Researcher: The target is a bacterial solute-binding protein family 3/N-terminal domain-containing protein.

Target sequence: MIPKYKRVLALLLLCGAGIACAREPLVIGVENLHYLPLASHEKGVYRGFARELLDAFAEDLGYKVEYRPLPVPRLYATFLAGQVDFKFPDNANWKREMRAGREIHYSDPVAAYVDGTSVAPARLGAGPQAIRRLGTLGGFTPWPWLERIRAGRPSLSENTSLEALVRQAVAGRVDGVYASVAVIHYQLDHVLKRPGALVFDAALPHSRDHYHLSTLRRPEVVREFNDWMRKNRERIAALRARHGIEKGVPAP

Starting minibinder sequence: MSKRLRNDAFEFALSVMRYVKSDEDFDGDYTSPKVERLVKEMFDFRAKRFKLKPGDFPEFLELVRAAPTNPNAIQDLYRFIAAQE

Structure prediction before any mutation:
Amino acid sequence: MIPKYKRVLALLLLCGAGIACAREPLVIGVENLHYLPLASHEKGVYRGFARELLDAFAEDLGYKVEYRPLPVPRLYATFLAGQVDFKFPDNANWKREMRAGREIHYSDPVAAYVDGTSVAPARLGAGPQAIRRLGTLGGFTPWPWLERIRAGRPSLSENTSLEALVRQAVAGRVDGVYASVAVIHYQLDHVLKRPGALVFDAALPHSRDHYHLSTLRRPEVVREFNDWMRKNRERIAALRARHGIEKGVPAP
Amino acid sequence: MSKRLRNDAFEFALSVMRYVKSDEDFDGDYTSPKVERLVKEMFDFRAKRFKLKPGDFPEFLELVRAAPTNPNAIQDLYRFIAAQE
Repeated sequence: MIPKYKRVLALLLLCGAGIACAREPLVIGVENLHYLPLASHEKGVYRGFARELLDAFAEDLGYKVEYRPLPVPRLYATFLAGQVDFKFPDNANWKREMRAGREIHYSDPVAAYVDGTSVAPARLGAGPQAIRRLGTLGGFTPWPWLERIRAGRPSLSENTSLEALVRQAVAGRVDGVYASVAVIHYQLDHVLKRPGALVFDAALPHSRDHYHLSTLRRPEVVREFNDWMRKNRERIAALRARHGIEKGVPAP
Repeated sequence: MSKRLRNDAFEFALSVMRYVKSDEDFDGDYTSPKVERLVKEMFDFRAKRFKLKPGDFPEFLELVRAAPTNPNAIQDLYRFIAAQE
């Protein structure tokens, strides 16, 4: 069996034999929103943990990358139509009905997350019935809440700005915010400068899972990404720590 | 209809409304041919999954178009989708 690094080397040697030959670029669909520490896209600049991770992979493997930021609902439709090669972040449990009948290939886990309900401290332990207005970013599905939302309580209050949403919750205009715990920490600590103004309530609906890279069309690249992650575990762990991508995520 | 199927139908209703709003050229005019095209894309995308027939599209579209004036538009679209099961 030929090791993966020898396959990459053989490809480069074949391309170099007659002319310079670039590897097919990675067209990666990404979310067009501000969601640090995971990622941000503002004024044409894509940045954060996801950018640095994917750039490092692409550089080490000799790929060019094209990031294609899209609003979350359009990102799903564009990805599932095969109009980008990859989606990051992704997870097989997200919008499962839209994925039905698709053969999607997922990487190994990149980073852990908790999507949780964060509330003002005075609301801790009040239970799901106390949440009348649940805030979320537009395009994000608060799937642990969906049965309750469908039944009419809570109502869903969407915002295009995470900062505005967090400010609404601090002001009491929504009763809780459903989002990544690490992202809420980032907003409170670095944007609002109000640490502790919202807290994750683990007794409310939440989900624990991992971020993945996904593809419909280029599973061989996902296998290279998995191999690269295995060979770079300490480097990636340091990147996760530096960005705080798992901040506030409880240990298993 | 199972809890899972009802939640899937509700998520689809949300997704349709969000797909329209996420279009970069959307100016709030739900009557435009662009909105009809976007809604048709989502309708066709999930027609088999939710047993939506071509004849269902006119009402499906009108339920989406009610969004600016109907605070229950998502619920009404969900109920329409669920009734086809």

Modeller: All structures and outcomes here are computed predictions, unconfirmed by experiment.

Researcher: What does Y19R do in the binder's first helix?

Modeller: It ranks worse than the starting design, which stays as the parent. Neither has a reliable placement on the target, so contacts cannot explain the difference.

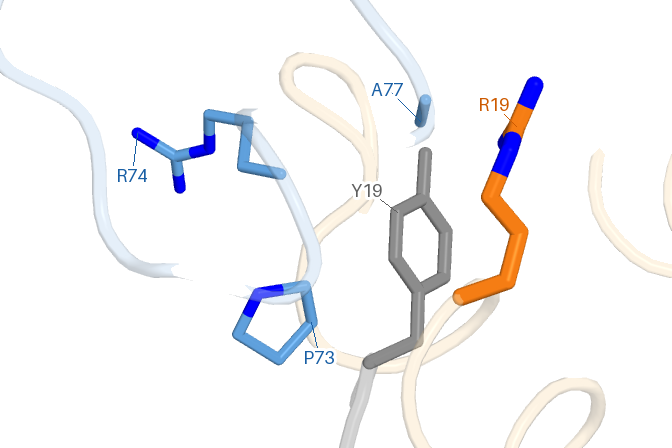
Y19R with target P73, R74 and A77, showing the old side chain in gray, the new one in orange and target residues in blue. Here and below, any dashes link polar atoms that lie close in one sampled model; some don't hold up in repeat predictions, and the text doesn't count them.

Researcher: And R6P, in the same helix?

Modeller: It also underperforms in silico and is dropped. Proline tends to disrupt helices, which may matter, but there is still no trustworthy complex to inspect.

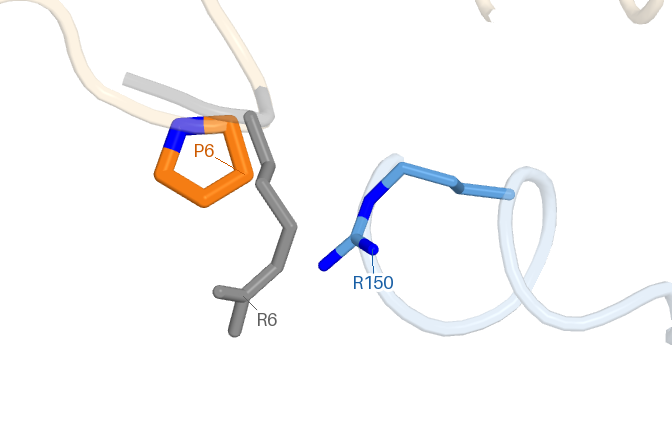
R6P with target R150.

Researcher: How does R49F, in a binder loop, fare?

Modeller: It ranks far better and becomes the parent. Where the arginine version has no dependable pose, F49 lies against target R96, E97 and A100. The ring probably suits the alanine and the hydrocarbon stems of the two charged residues, and it brings no positive charge toward R96.

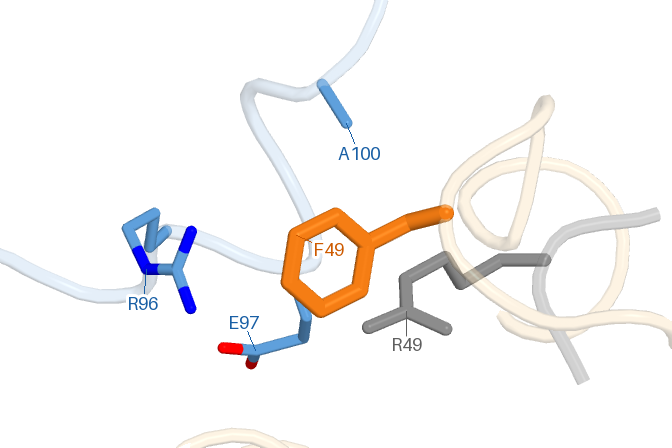
R49F with target R96, E97 and A100.

Researcher: What about F45L, in the second helix?

Modeller: Predicted affinity is lower, so F45 stays. Its ring rests on target A77, L80, M98 and R102, whereas leucine only grazes R102. Binder R46 gains contacts with target E97 and M98, but binder F12 loses M98 and F49 loses R96. Leucine seems too small for this mostly hydrophobic patch.

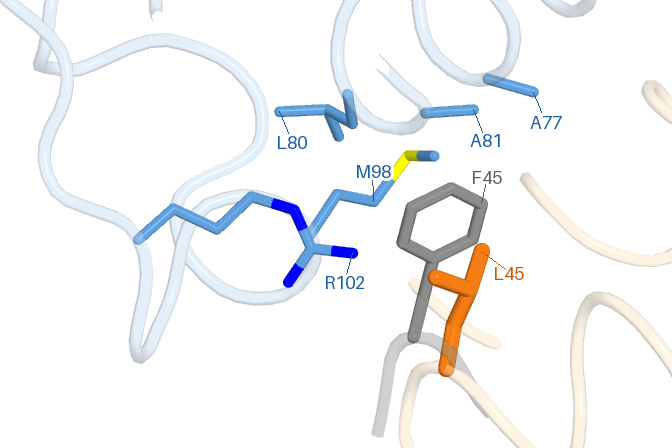
F45L with target A77, L80, A81, M98 and R102.

Researcher: And the same kind of replacement in the first helix, F12L?

Modeller: That variant ranks worse and is set aside. F12 contacts target E97 and M98, while leucine just brushes E97. Binder R46 again picks up both residues, and F49 again loses target R96. The larger ring may help seat its neighbors.

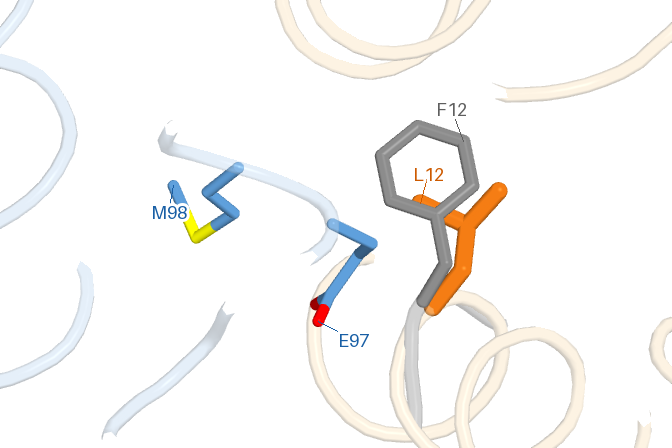
F12L with target E97 and M98.

Researcher: What happens with D8E, also in the first helix?

Modeller: Predicted binding is greatly reduced, and D8 is kept. Aspartate forms a salt bridge with target R96 despite the nearby negative charge of target E97. Glutamate loses the bridge but remains near E97. Binder N7 also loses target L146 and its hydrogen bond to R150. The charge is unchanged, so the extra length is the likely problem.

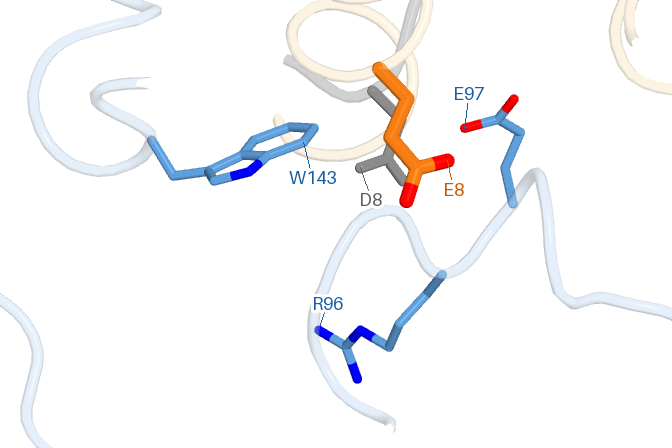
D8E with target R96, E97 and W143.

Researcher: Back in the loop, what does F49K do?

Modeller: It ranks far worse, so the parent keeps F49. Of the ring's partners, target R96, E97 and A100, lysine retains only a faint contact with E97. Binder R46 gains a salt bridge to E97, but D8 loses its bridge to R96. With both arginine and lysine behind phenylalanine, this site appears to prefer a nonpolar ring to a flexible positive chain.

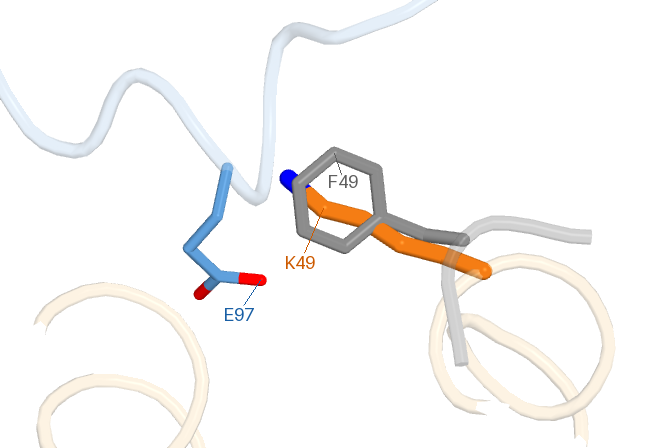
F49K with target E97, the old binder laid onto the new pose.

Researcher: How about Y19I, in the first helix?

Modeller: It underperforms badly in silico and is discarded. In this parent, Y19 hydrogen-bonds to target R74 and lies against R74 and A77. With isoleucine, the binder can no longer be placed reliably. Tyrosine's ring and hydroxyl may both help anchor it, though this variant cannot separate their roles.

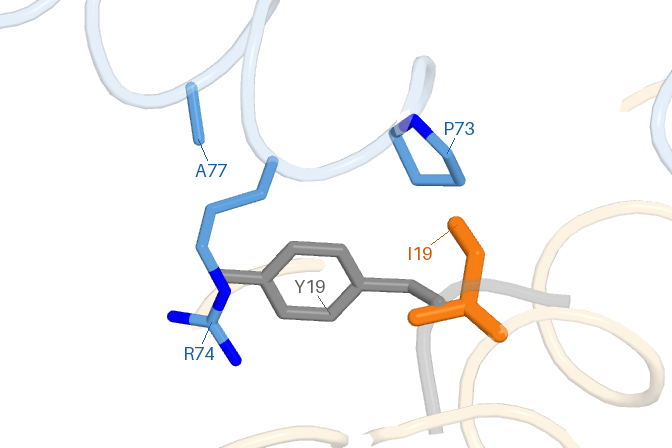
Y19I with target P73, R74 and A77.

Researcher: What does R6K change in that helix?

Modeller: Predicted affinity is higher, and K6 joins F49 in the parent. Both arginine and lysine touch target R150 and put a positive charge near it, so the contacts do not explain the gain.

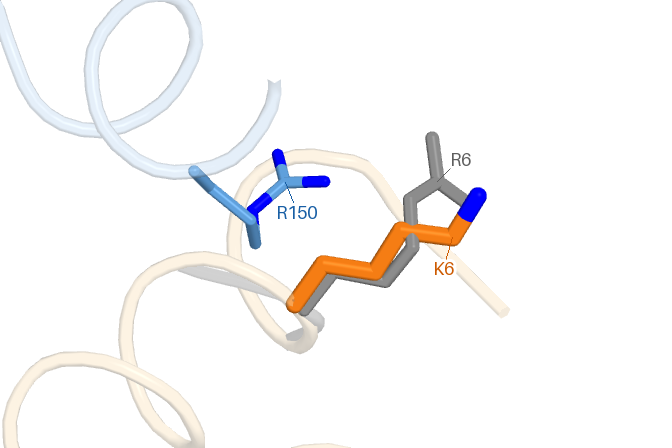
R6K with target R150.

Researcher: And L38D, in the second helix?

Modeller: It is predicted to bind more weakly, so L38 remains. Leucine hardly reaches target R74, while aspartate forms a salt bridge with it, and binder S22 and the Y19 backbone add hydrogen bonds there. However, binder E11, F12 and R18 lose their packing against target K95, M98 and P73, respectively. The gains around R74 may come at the expense of fit along the first helix.

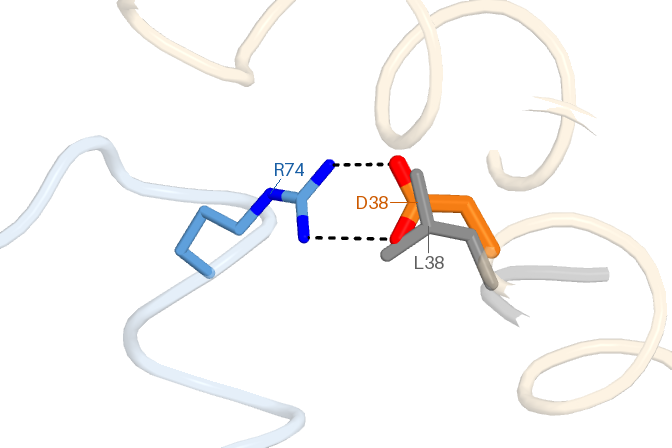
L38D with target R74.

Researcher: How does F45L fare now that the parent carries K6?

Modeller: It ranks far worse and is dropped again. Leucine loses target L80 and only skims A77, M98 and R102. Binder F12 also loses M98, and K48 comes away from target A100 and G101. Results on both parents suggest that this patch needs the ring's bulk.

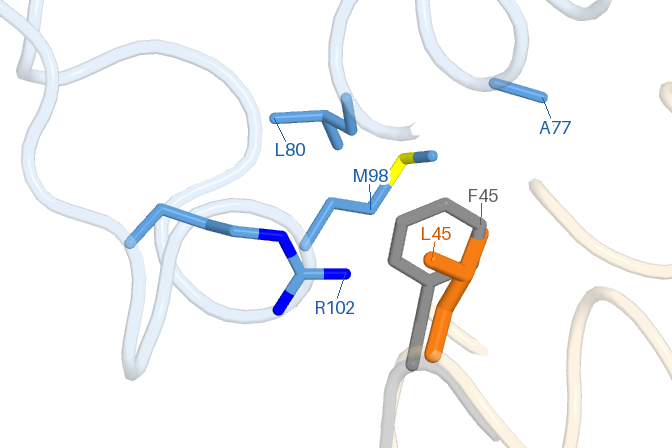
F45L with target A77, L80, M98 and R102.

Researcher: What about M42Q, a turn away in the second helix?

Modeller: Predicted binding is sharply reduced, so M42 stays. Methionine nestles against target M98, which glutamine scarcely contacts. Binder F12 loses both E97 and M98, although R46 gains a salt bridge to E97. A polar amide probably fits poorly in the hydrophobic cluster around M98.

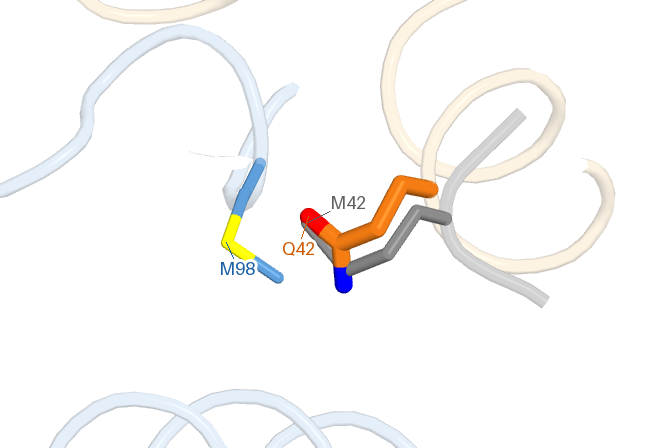
M42Q with target M98.

Researcher: And N7M, in the first helix?

Modeller: That variant is predicted to bind far more weakly and is not kept. N7 touches target L146 and hydrogen-bonds to R150 and the E147 backbone. Methionine touches those same residues without the hydrogen bonds, and binder K3 loses its salt bridge to E147. Packing alone apparently cannot replace these polar links.

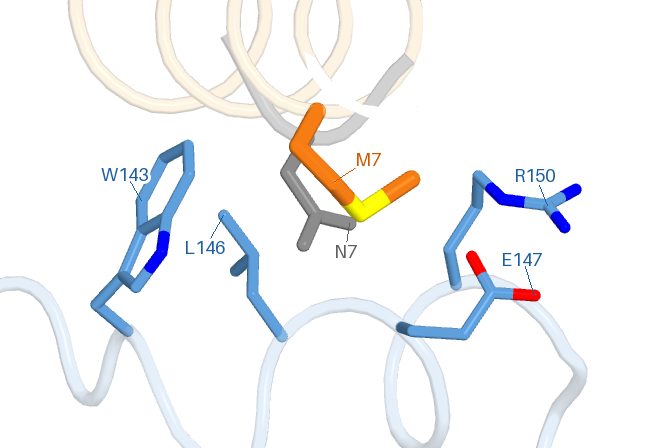
N7M with target W143, L146, E147 and R150.

Researcher: What does I74T do in the fourth helix?

Modeller: It outperforms the parent in silico and is carried forward. Neither isoleucine nor threonine makes lasting contact with the target. Elsewhere, binder Q75 gains a hydrogen bond to the target I149 backbone, Y78 gains one to R150, and Y19 now reaches P73. The benefit is probably indirect, perhaps through a change in how the fourth helix settles.

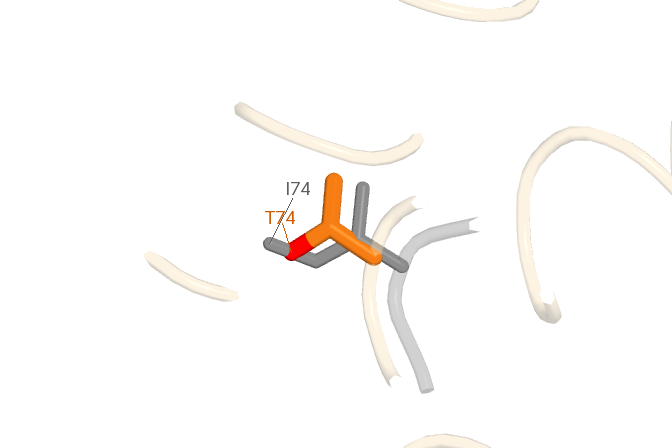
I74T, with no target residue close enough to be drawn.

Researcher: How does F12K fare in the first helix?

Modeller: It ranks far worse, and F12 is retained. The ring sits against target E97 and M98, whereas the lysine variant has no credible pose. Lysine could in principle pair with E97, but this result and F12L both suggest that the site favors a large nonpolar surface.

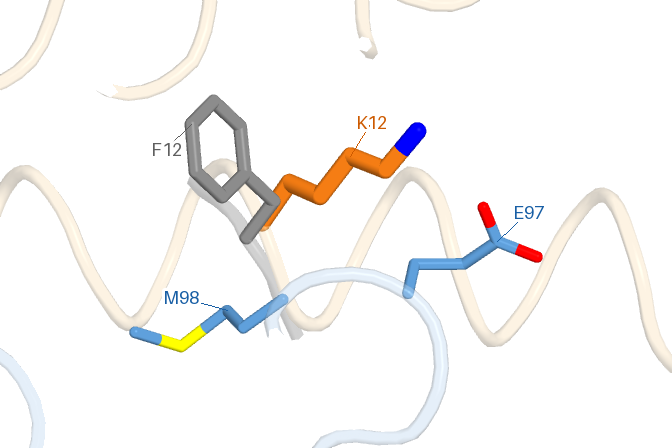
F12K with target E97 and M98.

Researcher: Which design is best overall?

Modeller: The one carrying R6K, R49F and I74T. It ranks far better than the start, and its interface is predicted with confidence.

Its sequence: MSKRLKNDAFEFALSVMRYVKSDEDFDGDYTSPKVERLVKEMFDFRAKFFKLKPGDFPEFLELVRAAPTNPNATQDLYRFIAAQE

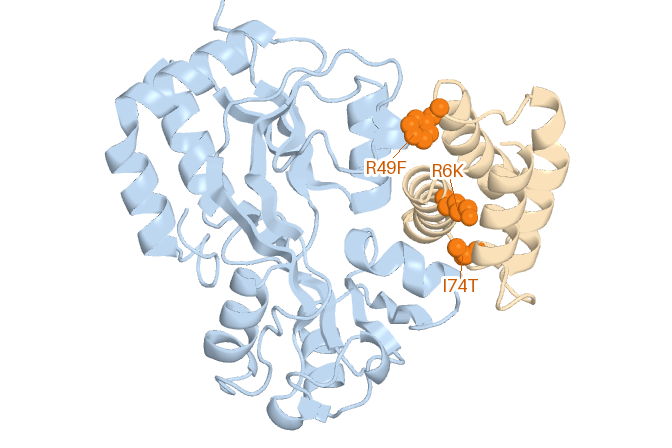
The whole final complex, with the target in pale blue, the binder in pale orange and side chains that differ from the start as orange spheres.

Researcher: What does this target want from a binder?

Modeller: The predictions favor a hydrophobic, largely aromatic cluster. Binder F12, M42 and F45 gather around target M98, with F45 extending to A77, L80 and R102, while F49 covers R96, E97 and A100. Binder Y19 adds a ring and a hydrogen bond at target R74.

They also favor short polar side chains in the first helix: D8 for a salt bridge with target R96, and N7 for hydrogen bonds to R150 and the E147 backbone. Binder Q75 and Y78 add hydrogen bonds around R150. Lysine at binder position 6 and threonine at 74 are preferred, though their own contacts do not show why.

The predictions argue against swapping these rings for smaller aliphatic side chains, placing positive charge at binder positions 12 or 49, making 42 polar, lengthening D8 or removing N7's amide. Even a new salt bridge, as with L38D, can accompany weaker predicted binding when packing is lost elsewhere.